# Nanobody mutations at the interface with a DUF905 family protein

The target was a DUF905 family protein from Enterobacteriaceae.

Target sequence: MLPSDTFTRQDAERVVSAYDRVAIEDDLHTHFRLAIRDAEGQLIWRVWNFEPGAGQGLNHYLQRYGVKK

Starting nanobody (VHH), numbered sequentially along the chain: EVQLAESGGGLVEPGGSLRLSCAASGRISGVRFFGWGRQAPGKQRELVATILVDGIIGYVDSVKGRFTISRDNAKNTVYLQMNSLKPEDTAVYYCNAYSKFPGRQGSDSWGQGTQVTVSS

The predicted pose of the binder on its target:
Amino acid sequence: MLPSDTFTRQDAERVVSAYDRVAIEDDLHTHFRLAIRDAEGQLIWRVWNFEPGAGQGLNHYLQRYGVKK
Amino acid sequence: EVQLAESGGGLVEPGGSLRLSCAASGRISGVRFFGWGRQAPGKQRELVATILVDGIIGYVDSVKGRFTISRDNAKNTVYLQMNSLKPEDTAVYYCNAYSKFPGRQGSDSWGQGTQVTVSS
């Protein structure tokens, strides 16, 4: 799971390795967004890592829709 | 809503330079960053450069050192200076704004695009 506020690349990589269909998208090095998509590729949720509450918001959707590897 | 209008595209030889401009209007107060994306034939659109309103700038590796994003706050205009252009830079370039308001999902706005063609 992610820290509740902003999160680092290492935090995101840990989640990507643990869940199916979670990926880092739009990686500009200084910032990036983490996205959860369904089996058809439709967006469930995504957030830029710099947003206040980013981790809490993404963790909510991981708990409800996430598929562990 | 943020409205974005690009200009400055054209045909240029390899090694050449172009400067793209983007005029922004509308609900700018919610914008967290401006950026430039591009879409080459047969490929998905990709962000290549961003400038956050706090001044943090990001680039993808393929353009870092050759492209410079900048912003003129007085004119609400965003620029992309493209130097040392290569044929692989050929694409439609789109201005981007990312907006986030309290209690809402963040959203992207895109302009109509301006063509950049790099060929000998």

All structures and outcomes described here were predicted by computation, and none was checked by experiment.

## CDR2 and the target's L28–H31 loop

The first variant combined I56V, I57L and Y59F in the binder's CDR2 and scored about level with the start, which remained the working design. V56 lay against target T30, as I56 had. L57 and F59 replaced faint contacts with backbone hydrogen bonds to target T30 and L28, respectively, but these brought no evident net benefit.

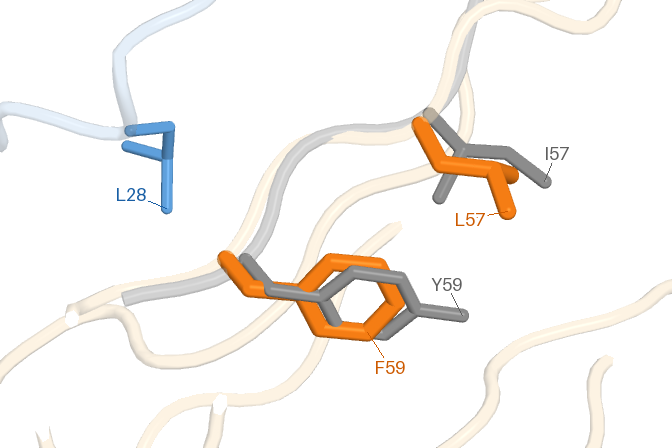
Y59F and I57L beside target L28, with old side chains in gray, new ones in orange and target residues in blue. These views use one predicted model apiece and draw its polar contacts as dashes; a bond that most other predictions lack is treated as absent in the text.

## CDR1, CDR3 and the target's L43–E51 stretch

With F33M in CDR1 and K100S and R104E in CDR3, the binder scored above the start and became the working design. M33 kept the phenylalanine's contacts with target W48 and F50. S100 hydrogen-bonded to target E51, where lysine had only packed, while position 104 made no lasting contact before or after. Binder L52 also reached target F50, and I56 eased away from target T30. The new hydrogen bond may have helped, although no mutation was isolated.

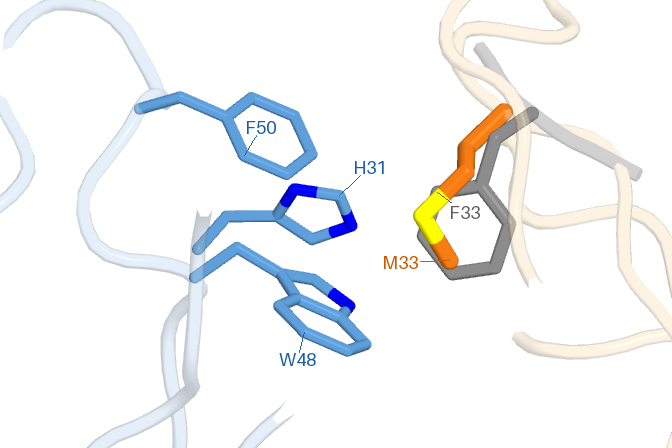
F33M with target H31, W48 and F50.

Pairing M33A with Q105M made little difference, and neither was kept. Alanine lost the contacts with target W48 and F50. In CDR3, M105 still rested on target W45 but lacked glutamine's hydrogen bond to the backbone of target R46. The contacts did not explain why these losses were tolerated.

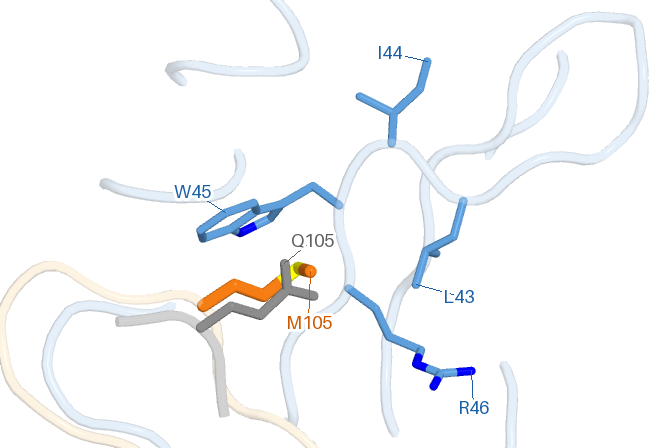
Q105M with target L43, I44, W45 and R46.

A variant carrying I56L and the CDR3 mutation Y98S scored below the working design. Y98 had packed against target W48 and E51 and hydrogen-bonded to the latter, whereas serine only grazed W48. The bond from binder S100 to target E51 also disappeared. L56 gained contact with target T30, so the likelier cause was removal of the tyrosine, which supplied both a broad ring and a far-reaching hydroxyl.

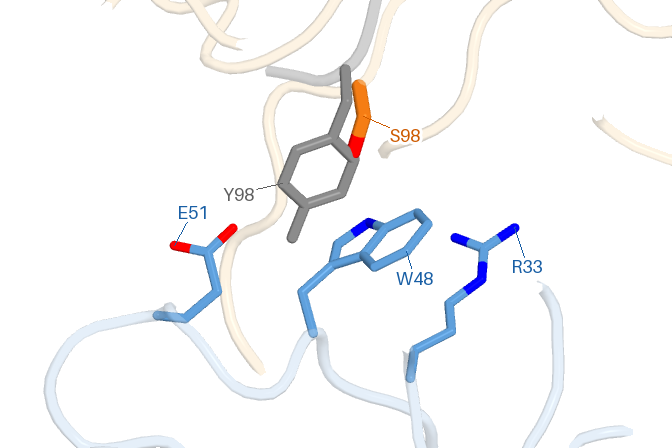
Y98S with target R33, W48 and E51.

Q105M returned alongside I57T, and this pair scored above the working design and was carried forward. M105 gave up the hydrogen bond to the target backbone but now spread across target L43, W45 and R46, where glutamine had packed only on W45. T57 kept the backbone bond to target T30. A flexible, nonpolar side chain plausibly suited this patch, though T57 may have shared the credit.

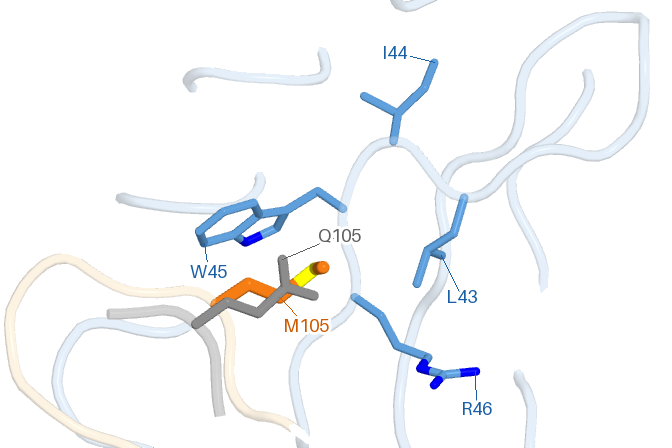
Q105M beside target residues L43 to R46.

T57A with S100N scored below the working design. A57 preserved the backbone bond to target T30, and N100 kept the hydrogen bond to target E51 while adding packing against it. The contacts offered no clear reason for the decline.

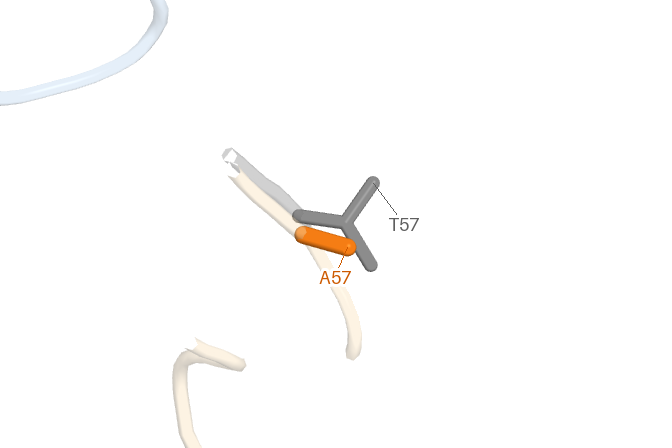
T57A, with no target residue near enough to be drawn.

When R32G in CDR1 was combined with Y98I, the variant scored far below the working design. It could not be placed reliably on the target, so its contacts were unknown. R32 had formed a salt bridge with target E51, and Y98 had engaged target W48 and E51. Neither replacement had a polar group to offer the glutamate, but their separate costs could not be established.

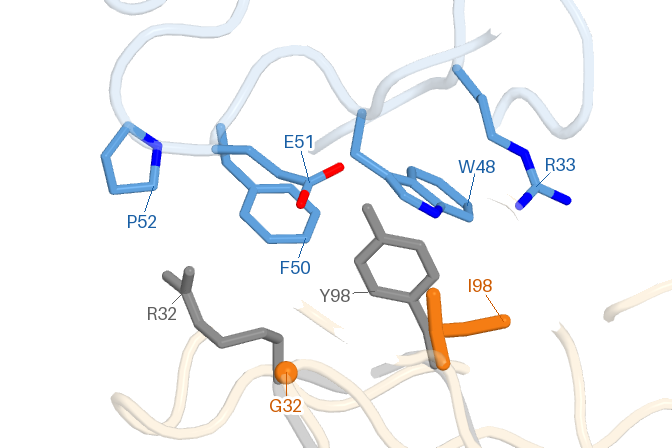
Y98I and R32G with target R33, W48, F50, E51 and P52.

## Contacts around target H31 and W45

The CDR2 mutations L52F and I56N together scored below the working design. F52 touched target H31 and F50, as leucine had, N56 made no stable contact, and binder M33 gained one with target H31. However, two backbone hydrogen bonds were lost, from binder T57 to target T30 and from binder Y59 to target L28. The bulkier ring may have shifted CDR2 against the target loop.

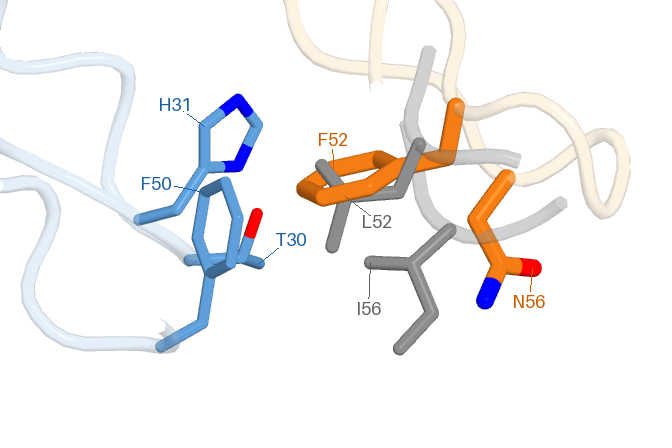
L52F and I56N with target T30, H31 and F50.

The triple mutation T50Y, Y98K and M105I scored far below the working design and gave no dependable model of the complex. In CDR2, the small T50 had packed on target L28 and hydrogen-bonded to target H31, and tyrosine may have crowded that site. The variant also lost the ring at binder position 98 and put a shorter, branched residue at 105, so the blame could not be assigned.

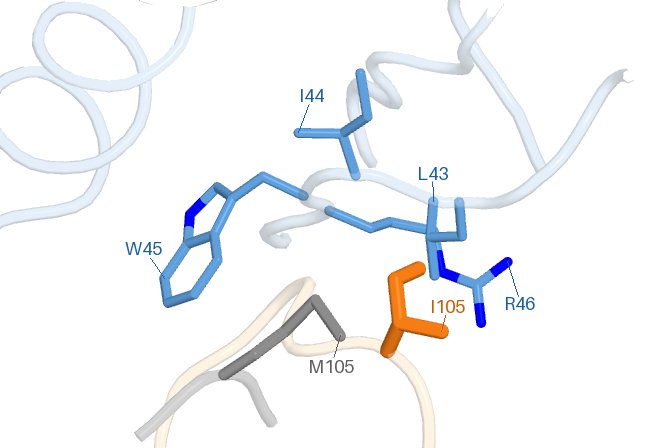
M105I with target L43 to R46, the variant overlaid on the earlier design's pose.

G58A in CDR2, combined with the reversion M105Q, scored below the working design. Glutamine recovered its bond to the backbone of target R46, but its packing narrowed to target W45. A58 met target H31 and binder V60 met target L28, while the backbone bonds of binder T57 and Y59 were lost. Either the reduced packing at 105 or the added methyl at 58 could have been responsible.

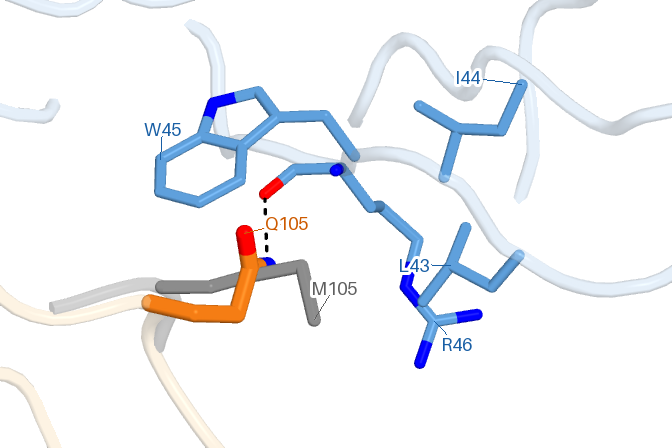
M105Q with target L43, I44, W45 and R46.

Introducing I56S and S99E gave a variant that scored above the working design and replaced it. Isoleucine had only brushed target T30 and H31, whereas S56 formed a hydrogen bond with H31. Position 99 in CDR3 had no persistent target contact in either form. A small hydroxyl side chain is a natural partner for histidine and was the visible explanation, although an indirect effect of E99 remained possible.

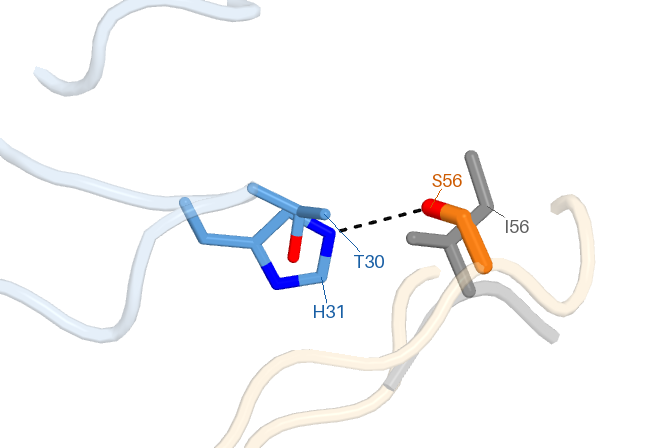
I56S with target T30 and H31.

Three CDR2 mutations, T50V, S56L and Y59Q, scored below the new working design. V50 packed on target L28 and H31, and L56 barely reached H31, but neither had the hydroxyl that had bonded to this histidine. The backbone bonds from binder positions 57 and 59 were lost too. Nonpolar contact appeared to be a poor substitute for this polar network.

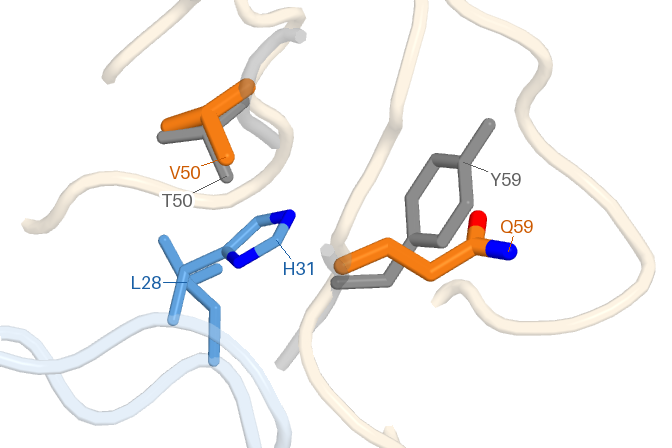
T50V and Y59Q with target L28 and H31.

## CDR1 and CDR2 around target F50 and L28

R32W with M33Y scored far below the working design. W32 traded the salt bridge with target E51 for packing on target F50 and P52, and Y33 kept methionine's contacts with target W48 and F50. Elsewhere, binder Y59 lost its backbone bond to target L28. Two adjacent large rings may have altered how the binder sat on the target.

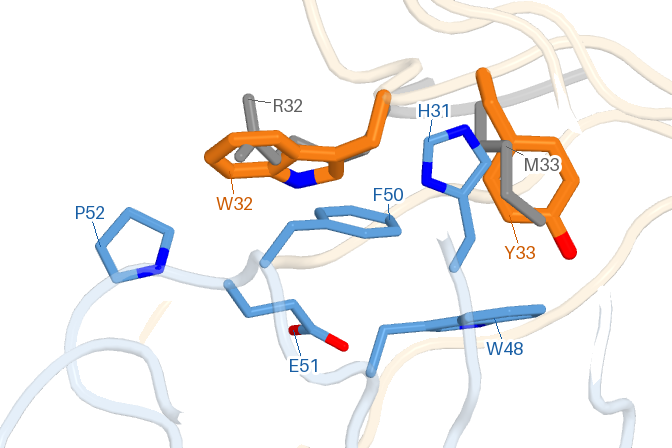
M33Y and R32W with target H31, W48, F50, E51 and P52.

The binder mutations I28L in CDR1 and D54S in CDR2 scored above the working design, and both were adopted. Neither position held a steady contact with the target before or after, and the salt bridge between binder R32 and target E51 was lost. The contacts did not account for the gain, but it suggested that this bridge was dispensable.

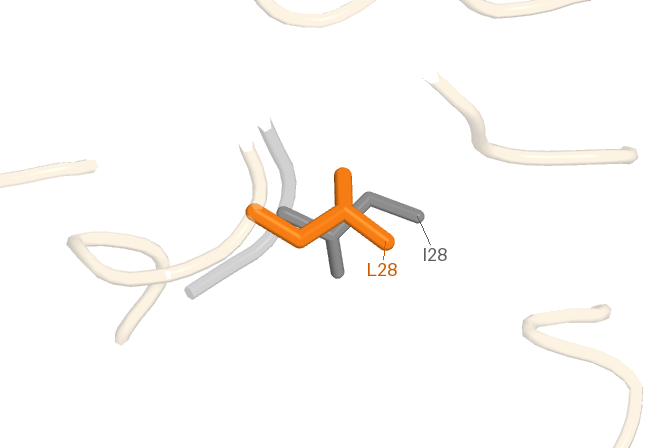
The binder mutation I28L, with no target residue within drawing distance.

A variant with R32S and Y59S scored on a par with the working design and was not retained. R32 by then only skimmed target F50 and E51, and serine still skimmed F50. S59 kept the backbone-to-backbone bond with target L28, which evidently did not require an aromatic side chain.

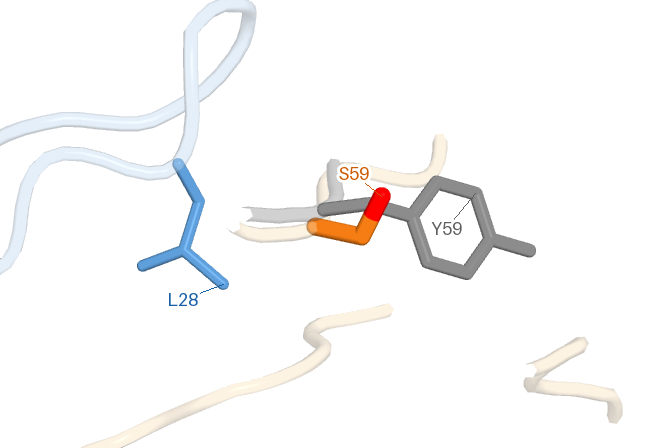
Y59S with target L28.

Combining M33A and G58A produced a variant that scored far below the working design. A33 lost target W48 and kept only marginal contact with target F50, while A58 pressed on target L28 and H31. Binder T50 and D61 gained packing on target H31 and H29, respectively, but the hydrogen bonds of binder T50, T57 and Y59 all disappeared. Both G58A variants thus lost the same backbone bonds, suggesting that there was little room for a methyl group.

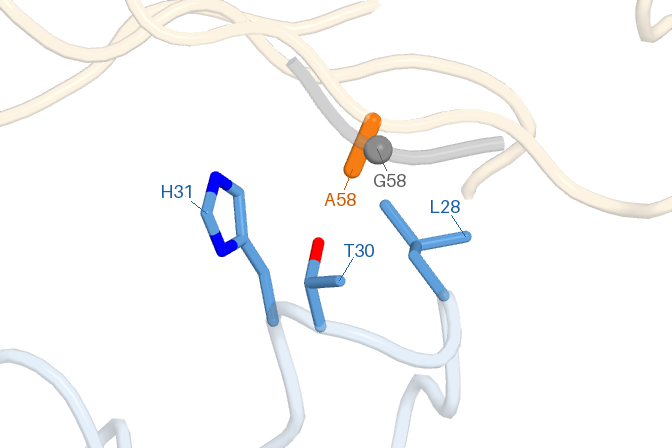
G58A with target L28, T30 and H31.

T50I, together with G103V in CDR3, scored below the working design. I50 packed on target L28, H31 and W48 but could not make threonine's hydrogen bond to H31, and V103 only grazed target W45. The backbone bonds of binder T57 and Y59 were again lost. As with T50V, wider nonpolar contact did not seem to repay the missing hydrogen bonds.

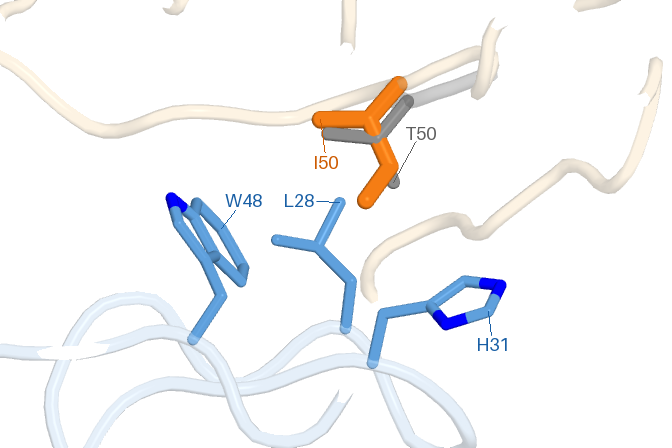
T50I with target L28, H31 and W48.

## The interface as a whole

The best design carried I28L, F33M, D54S, I56S, I57T, S99E, K100S, R104E and Q105M. It scored far above the start, and its interface was predicted with moderate confidence.

Final sequence: EVQLAESGGGLVEPGGSLRLSCAASGRLSGVRMFGWGRQAPGKQRELVATILVSGSTGYVDSVKGRFTISRDNAKNTVYLQMNSLKPEDTAVYYCNAYESFPGEMGSDSWGQGTQVTVSS

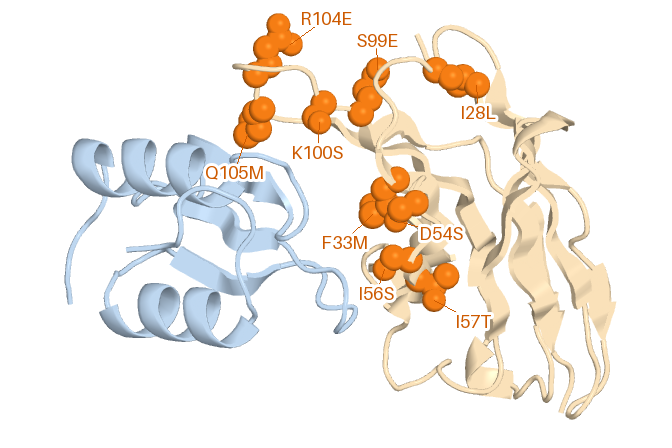
The whole final complex, with the target in pale blue, the binder in pale orange and side chains that differ from the start as orange spheres.

Along the target's L43–E51 stretch, the predictions favored nonpolar packing with hydrogen bonds at its edge. Binder Y98 covered target W48 and joined S100 in bonding to target E51, and every variant that replaced it declined, although each carried other mutations. Methionines were favored at binder position 33, against target W48 and F50, and at 105, against target L43, W45 and R46.

At the target's L28–H31 loop, the predictions favored a close, polar fit. This meant small hydroxyl residues at binder positions 50 and 56 for target H31, leucine at 52, glycine at 58, and backbone hydrogen bonds from 57 and 59. Binder L47 on target D26 and W48, V60 on target L28, D61 bonded to target H29, and D108 paired with target R33 completed the modelled interface, but these positions were never varied.

The predictions argued against removing the binder's Y98, placing nonpolar or bulky residues at 50, adding a side chain at 58, or putting large rings at both 32 and 33. Once the CDR2 backbone bonds had formed, every variant that broke either one scored lower, whatever packing it gained.